# Mutating a nanobody against a DUF3168 domain-containing protein

This site on a DUF3168 domain-containing protein mixes hydrophobic helix surfaces with acidic side chains. A binder must cover the nonpolar groups without stripping water from a carboxylate and leaving it unpartnered. Every structure and outcome here is a computational prediction, and no binding has been measured.

Target sequence: MTDLIKYVDKFLKDIFEPYEADVYYQEADKEVIKLPYVVYDSQSDAISRVREDFVFTVHIWGHEADILIRDEASQKIKDYIKDGTLKTQCVPMTIAVDFIGRSDVPVEDQQIRVKEVRFRVRYYDM

Starting nanobody: DVQLVESGGGVVQPGGSLRLSCVASGYTGSFAYMGWYRQAPGKEREKVAHIYATGYTYYADSAKGRFTISRDESKNTVYLQMNSLRPEDTAAYYCRAFVLKEWKAYWGQGTLVTVSS

The two are predicted to dock like this:
């Protein structure tokens, strides 16, 4: 796991600690999974020899009863990206962070709601 | 500043009942949820029951059928009615509240429940 993934993992776990949502990289542990939980992944593209862009996709899974909590969680992610919290937490890595967007993801079970949040980390490996 | 004060703990014989109360003060806005945790000596703290702002309730398997969480209409007080108490229910019981606008959880100082003959 790259140092960037370690920093993003901590960033998300810290945000979701008050909600008590477990945070998983790539896939949740199906043996112990319970709502609420968070699963995130990333995809990267090499932009140049010194720049790699990571797009993080965060899925927040919860019961419909706590939809306001998931809405606020998505806002916390956006706010901390825009105010530089993630960038500051990743020092000494050279990064820039852009919020991409958020949306509701349809799922078959109407009692379950999934919020998707996406952001980009532009990483400079110098 | 938000403060949570638990009460209603005590010593009770097996099969008995207790009602815990948690009174919240010092906040403006809504709790996303309030609930109860417990920690027995030498064990990790565990979730017992939660009540969400929507009225939805969650119970741990150990509490289902014996414990009932409720709140009054003001949403400042949450109760845990504990029936058919067993020695394994002996623990410190803690109230936890999640304040949505602050994005922060608060803990009470705990109230002790002892179930023994």
């Amino acid at each position: 796991m790259t140092d960037l993934i370690k920093y993003v993992d901590k960033f998300l776990k810290d945000i979701f600690e008050p909600y008590e949502a477990d945070v998983y990289y790539q896939e949740a542990d199906k043996e112990v999974i319970k709502l609420p939980y968070v699963v995130y992944d990333s995809q990267s593209d090499a932009i140049s020899r010194v720049r790699e862009d990571f797009v993080f996709t965060v899925h927040i899974w919860g019961h419909e009863a706590d939809i306001l909590i998931r809405d606020e969680a998505s806002q916390k992610i956006k706010d901390y990206i825009k105010d530089g919290t993630l960038k500051t937490q990743c020092v000494p890595m050279t990064i820039a962070v852009d919020f991409i967007g958020r949306s509701d993801v349809p799922v078959e079970d109407q009692q379950i709601r999934v919020k998707e949040v996406r952001f980009r980390v532009r990483y400079y490996d110098m | 500043d938000v403060q949570l004060v638990e009460s209603g703990g005590g010593v009770v014989q097996p099969g008995g009942s207790l009602r815990l109360s948690c009174v919240a003060s010092g906040y403006t806005g809504s709790f996303a949820y309030m609930g109860w945790y417990r920690q027995a000596p030498g064990k990790e703290r565990e979730k017992v029951a939660h009540i969400y702002a929507t009225g939805y309730t969650y119970y741990a398997d150990s509490a289902k059928g014996r414990f009932t969480i409720s709140r009054d209409e003001s949403k400042n007080t949450v109760y845990l009615q504990m029936n058919s108490l067993r020695p394994e229910d002996t623990a410190a019981y803690y109230c936890r509240a999640f304040v949505l606008k602050e994005w922060k959880a608060y803990w009470g100082q705990g109230t002790l429940v002892t179930v023994s003959s």

Numbering is sequential along each chain rather than by an antibody scheme. Mutations are always in the binder, and each variant is compared with the baseline, the best design so far.

## 1. His50→Tyr and Tyr56→Glu

Applied to this binder, His50→Tyr with Tyr56→Glu is predicted to be strongly detrimental to binding. In the baseline's CDR2, His50 grazes target Glu20 and Tyr56 rests on target His63 and Ala65. The variant has no reliable docked structure. Trading a ring for a carboxylate near target Asp66 may be costly, but the larger residue at 50 could also be responsible. The starting design remains the baseline.

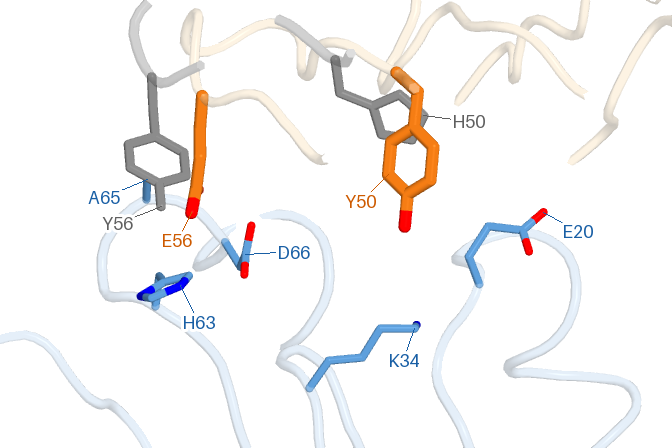
Tyr56→Glu and His50→Tyr near target Glu20, His63, Ala65 and Asp66, with old side chains gray, new ones orange and target residues blue. Here and below, any dashes link polar atoms that lie close in one sampled model; only those that persist from model to model count as bonds in the text.

## 2. Phe31→Tyr and Phe98→Leu

Here is the call for Phe31→Tyr with Phe98→Leu: predicted binding is up. Position 31 in CDR1 has no lasting contact before or after. In CDR3, Phe98 lies against target Pro18 and Tyr19, whereas Leu98 meets target Ile69, and binder Trp103 now reaches Pro18. The smaller leucine may give the tryptophan room, although neither mutation is isolated. Both enter the baseline.

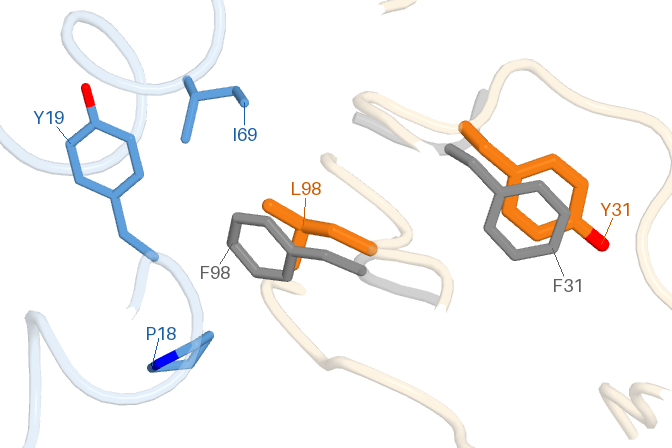
Phe98→Leu and Phe31→Tyr, with target Pro18, Tyr19 and Ile69.

## 3. Tyr52→Val

With Tyr52→Val introduced, the modelled affinity rises. The CDR2 tyrosine presses against target Asp66 and Ile69, while valine only brushes these and Ala65. Binder Leu98 loses its packing on Ile69, and a like-charge approach between binder Lys47 and target Lys34 disappears. A smaller side chain may let the binder settle with less repulsion. Val52 is carried forward.

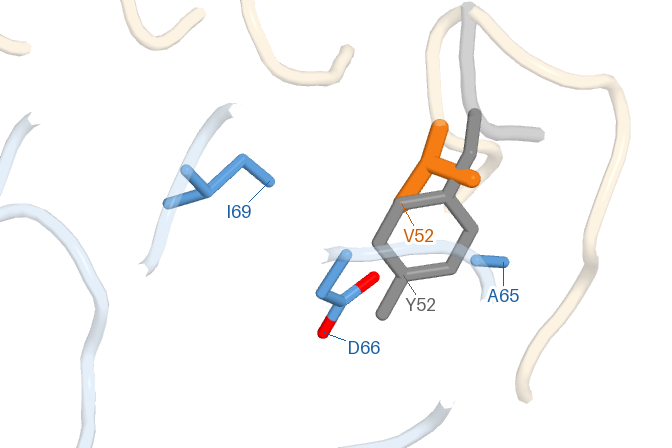
Tyr52→Val beside target Ala65, Asp66 and Ile69.

## 4. Tyr58→Arg and Leu98→Phe

Tyr58→Arg with Leu98→Phe is predicted to be detrimental to binding. In CDR2, Tyr58 skims target Lys34, and Arg58 hydrogen-bonds to the backbone of target Leu35. Leu98, now resting on target Pro18, gives way to a ring that also covers Tyr19 and Ile69, but binder Trp103 loses Pro18. This fits competition between the two rings, though an arginine near Lys34 could also contribute. The baseline stands.

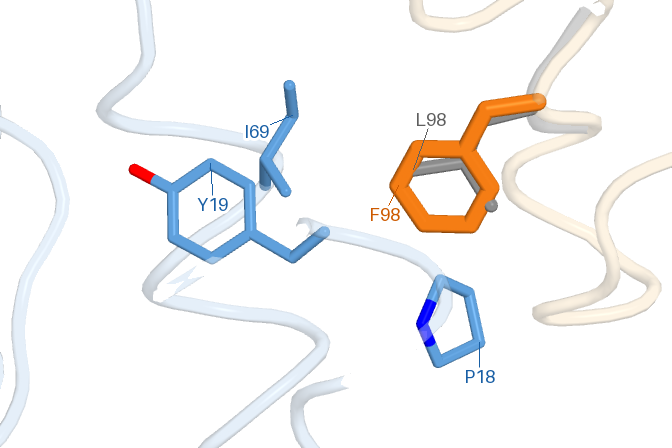
Leu98→Phe with target Pro18, Tyr19 and Ile69.

## 5. Tyr33→Phe and Tyr56→Leu

The call for Tyr33→Phe with Tyr56→Leu is that predicted binding is sharply down. Tyr33 in CDR1 hydrogen-bonds to target Glu20 and the Pro18 backbone. Without the hydroxyl, Phe33 makes only glancing contact with Glu20. Leu56 keeps the tyrosine's contacts with target His63 and Ala65, so the missing hydroxyl is the likelier cause. Neither mutation is kept.

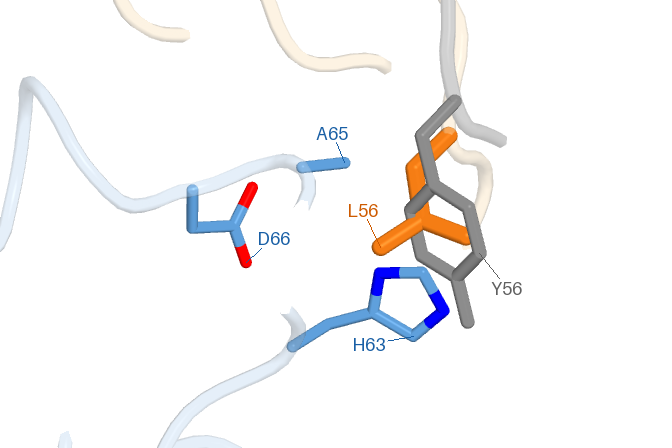
Tyr56→Leu near target His63, Ala65 and Asp66.

## 6. Leu100→Arg

With Leu100→Arg introduced, the computed affinity falls steeply. Leu100 in CDR3 sits against Leu68, Ile69 and Glu72 on a target helix, and the arginine variant has no dependable pose. Although Glu72 could in principle pair with arginine, this spot appears better suited to a compact hydrophobic group. Leu100 stays.

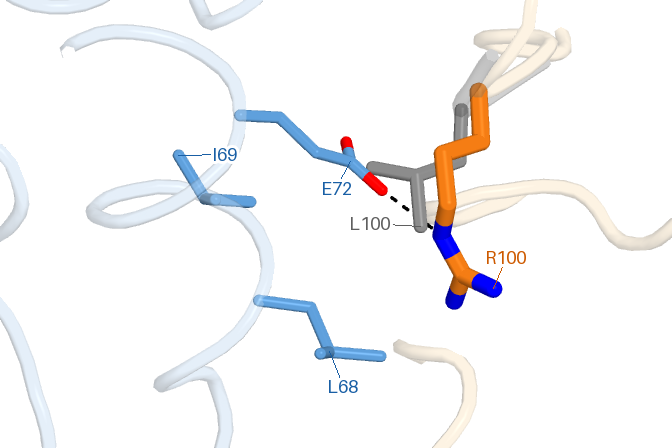
Leu100→Arg beside target Leu68, Ile69 and Glu72.

## 7. Tyr56→Asn and Lys101→Arg

Applied together, Tyr56→Asn and Lys101→Arg are predicted to be very harmful to binding. Asn56 retains target Ala65 but loses His63. In CDR3, the salt bridge from Lys101 to target Glu72 gives way to faint contact between Arg101 and target Glu72 and Lys76. Binder Tyr33 also loses its bond to the target Pro18 backbone. With several contacts weakening at once, the cost cannot be apportioned. The baseline is unchanged.

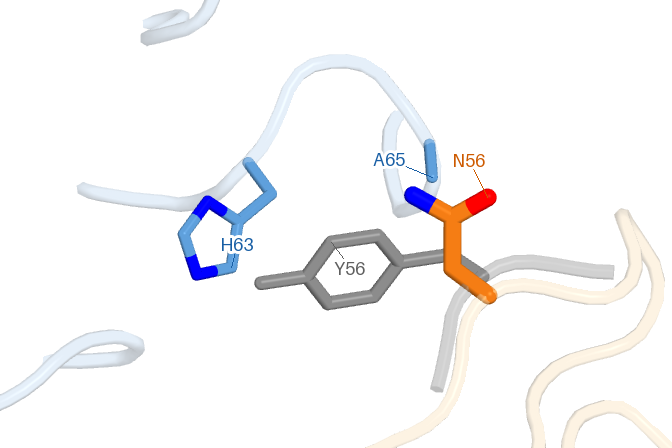
Tyr56→Asn with target His63 and Ala65.

## 8. Arg96→Thr and Leu100→Ala

Here is the call for Arg96→Thr with Leu100→Ala: expected binding is far down. Arg96 in CDR3 lies against target Glu20, forms a salt bridge with it and hydrogen-bonds to the Pro18 backbone. Threonine lacks the charge and reach for this, and alanine offers little of the surface that Leu100 lays on the target helix. The complex cannot be placed with confidence, and either loss might suffice. Both mutations are dropped.

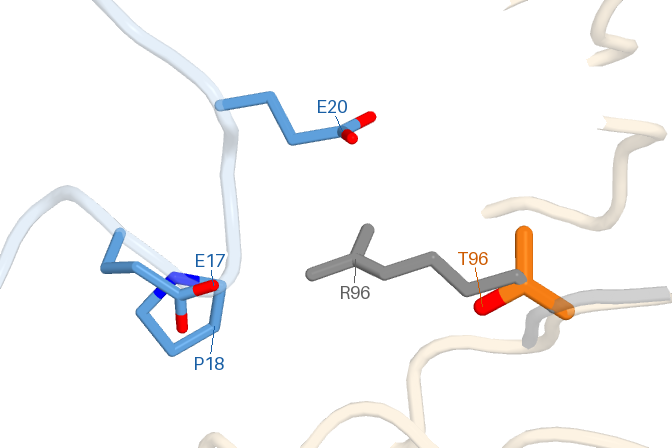
Arg96→Thr, with the variant overlaid on the baseline pose, near target Glu17, Pro18 and Glu20.

## 9. Ala53→Ser and Val99→Ala

With Ala53→Ser and Val99→Ala introduced, the predicted affinity rises. Neither position 53 in CDR2 nor 99 in CDR3 holds a steady contact before or after. Nearby, binder Thr54 gains packing and a backbone hydrogen bond at target Ala65, and binder Lys101 gains packing on target Glu72. Binder Tyr33 loses its bond to the target Pro18 backbone. The benefit is probably indirect, perhaps through loop shape. Both mutations join the baseline.

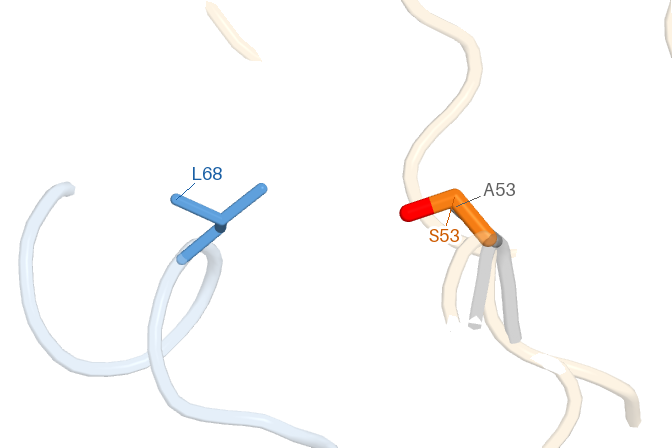
Ala53→Ser with target Leu68.

## 10. Arg96→Met

Applied to this binder, Arg96→Met is predicted to be severely detrimental to binding. Arg96 now forms salt bridges with both target Glu17 and Glu20 and still bonds to the Pro18 backbone. Methionine is long and flexible but offers neither charge nor hydrogen-bond donors, and no convincing pose emerges. This single mutation suggests that the acidic patch needs arginine's polar head. Arg96 stays.

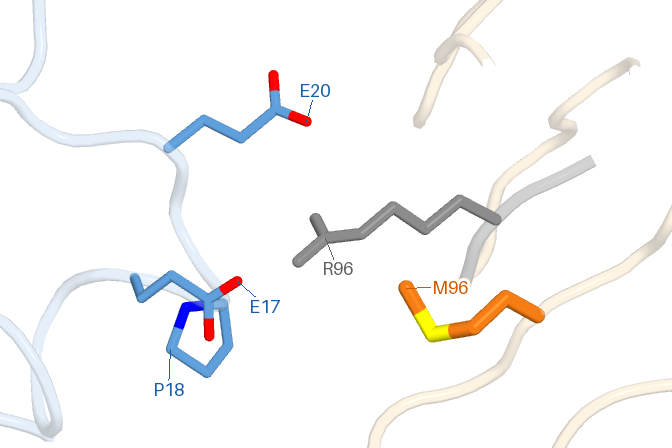
Arg96→Met near target Glu17, Pro18 and Glu20.

## 11. Tyr33→Asn and Trp103→Leu

For Tyr33→Asn with Trp103→Leu, the call is that modelled binding is heavily down. Trp103 in CDR3 spans target Pro18, Tyr19, Ile69, Glu72, Ala73 and Lys76, and hydrogen-bonds to the Ile15 backbone. Leucine has less surface and no side-chain donor, while Asn33 may be too short to reach target Glu20 as Tyr33 does. The variant has no trustworthy pose to help separate these effects, and the baseline stands.

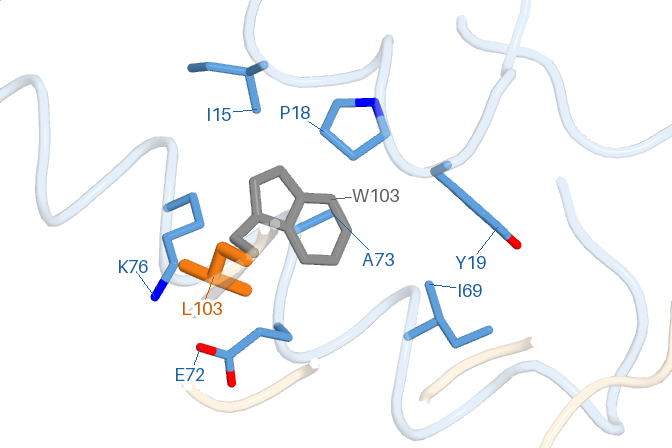
Trp103→Leu, with the variant overlaid on the baseline pose, among target Ile15, Pro18, Tyr19, Ile69, Glu72, Ala73 and Lys76.

## 12. Tyr33→His and Thr54→Gly

With Tyr33→His and Thr54→Gly introduced, the computed affinity falls. His33 loses the hydrogen bond to target Glu20 and only grazes Tyr19, Glu20 and Ile69. Gly54 gives up threonine's bond and packing at target Ala65. Binder Tyr56 also leaves Ala65, while binder Val52 gains target Asp66. Histidine's shorter reach and a looser CDR2 are both plausible causes. Neither mutation is kept.

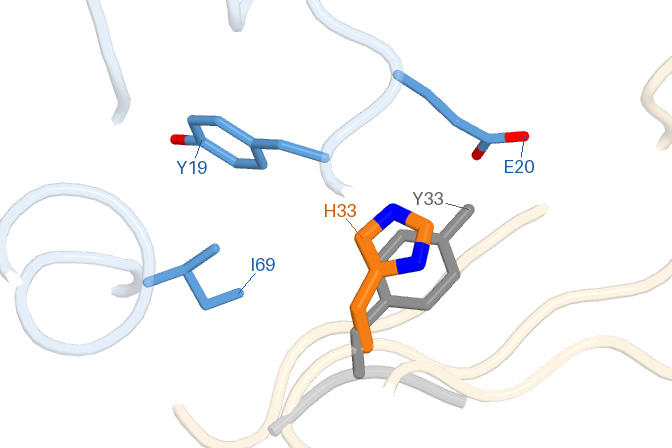
Tyr33→His with target Tyr19, Glu20 and Ile69.

## 13. Ser53→Phe and Leu100→Arg

Ser53→Phe with Leu100→Arg is predicted to be highly detrimental to binding. In the baseline, Ser53 has no stable contact and Leu100 rests on target Leu68 and Glu72. The variant yields no reliable complex. Arg100 alone has the same effect in variant 6, so little can be concluded about Phe53. The baseline remains.

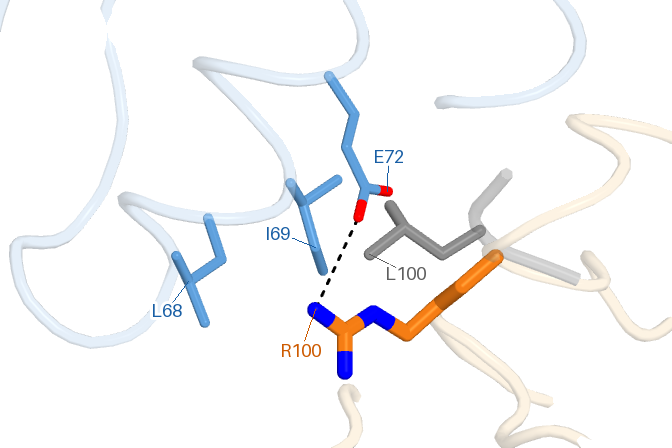
Leu100→Arg near target Leu68, Ile69 and Glu72.

## 14. Thr54→Ala

Here is the call for Thr54→Ala: predicted binding is about flat. Alanine loses the hydrogen bond and packing at target Ala65, and binder Lys101 stops packing on target Glu72. These contacts therefore seem dispensable and may not explain the gain in variant 9. Suspicion in variant 12 also shifts toward His33, although glycine is more flexible than alanine. Thr54 stays.

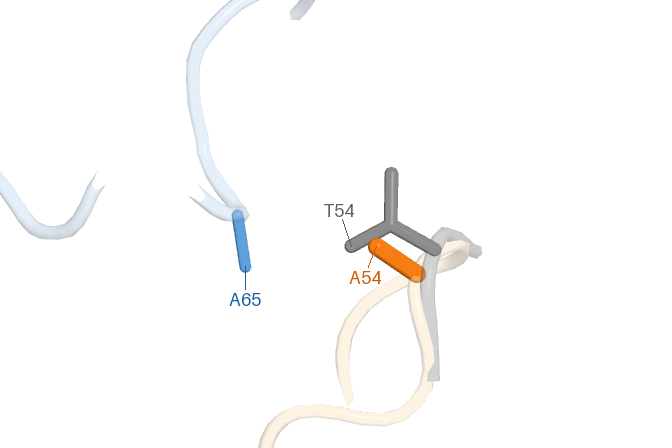
Thr54→Ala beside target Ala65.

## 15. Tyr56→His and Lys101→Arg

With Tyr56→His and Lys101→Arg introduced, the expected affinity holds roughly steady. His56 preserves the contacts with target His63 and Ala65. Arg101 keeps the salt bridge to target Glu72 and the backbone hydrogen bond to target Lys76, but loses packing on Glu72. Binder Thr54 no longer packs on Ala65. Arginine is tolerated here, which points toward Asn56 in variant 7, although the baselines differ. Neither mutation is adopted.

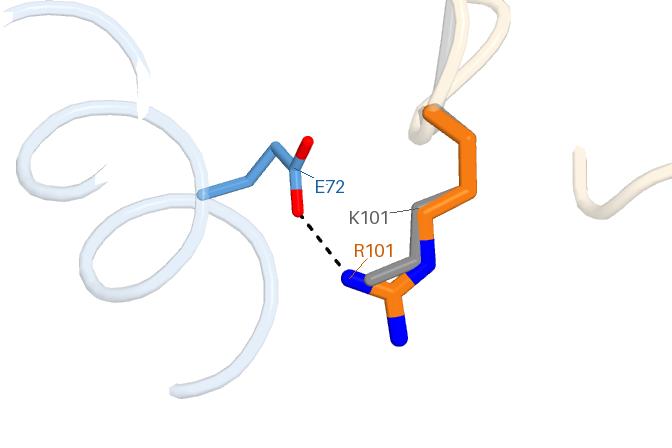
Lys101→Arg with target Glu72.

## 16. Tyr58→Arg and Leu98→Lys

Applied to this binder, Tyr58→Arg with Leu98→Lys is predicted to be strongly detrimental to binding. In the baseline, Tyr58 has no persistent contact and Leu98 lightly touches target Pro18 and Ile69. The variant cannot be docked confidently. Lysine may bury a charge among nonpolar groups, but Arg58 appears in both this setback and variant 4 and cannot be cleared. The baseline stands.

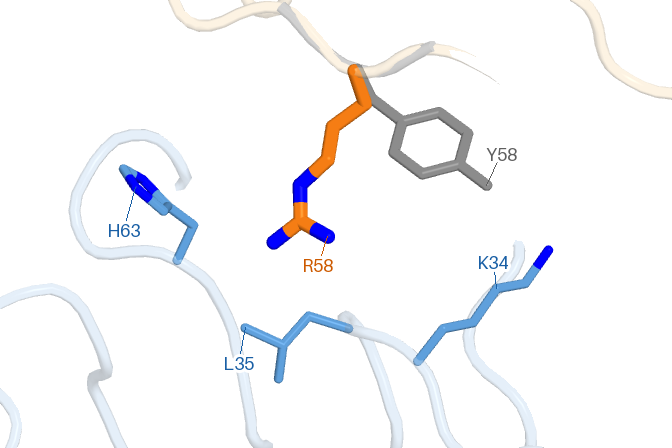
Tyr58→Arg, with the variant overlaid on the baseline pose, near target Lys34, Leu35 and His63.

## The best design and what the target favors

The best design is variant 9, carrying Phe31→Tyr, Tyr52→Val, Ala53→Ser, Phe98→Leu and Val99→Ala. It is predicted to bind far better than the starting nanobody, with a confidently modelled interface.

Final nanobody: DVQLVESGGGVVQPGGSLRLSCVASGYTGSYAYMGWYRQAPGKEREKVAHIVSTGYTYYADSAKGRFTISRDESKNTVYLQMNSLRPEDTAAYYCRALALKEWKAYWGQGTLVTVSS

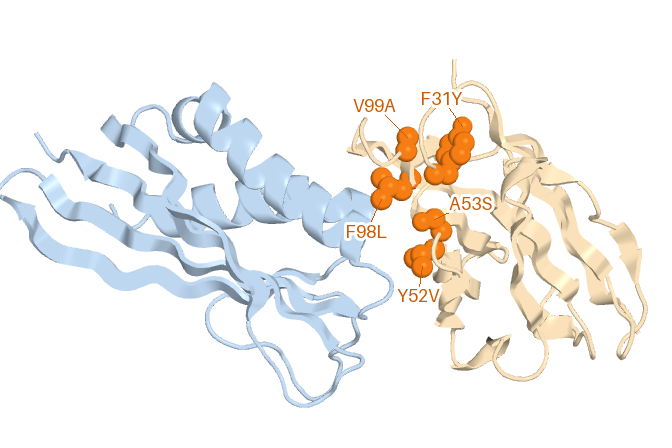
The whole final complex, with the target pale blue, the binder pale orange and side chains that differ from the start as orange spheres.

The predictions favor positive charges and hydrogen-bond donors facing target Glu17 and Glu20. Binder Arg96 has the clearest support. Every variant replacing Tyr33 also fares worse, though always alongside another mutation. Framework Tyr37 and Lys47 engage Glu20 too, but are untested.

Against the target helices, the predictions favor leucine at binder position 100 and a large aromatic donor at 103, although Trp103 is never changed alone. At the edges, binder position 101 accepts lysine or arginine opposite target Glu72, and position 56 accepts a tyrosine or histidine ring over target His63 and Ala65. The hydrogen bond from binder Thr54 appears optional.

Added contact does not guarantee better predicted binding: valine is favored over tyrosine at binder position 52, and leucine probably over phenylalanine at 98. The changes to avoid are removing the charge at 96, adding one at 100 and, less certainly, losing the hydroxyl at 33, placing asparagine or glutamate at 56, or adding positive charge at 58 or 98.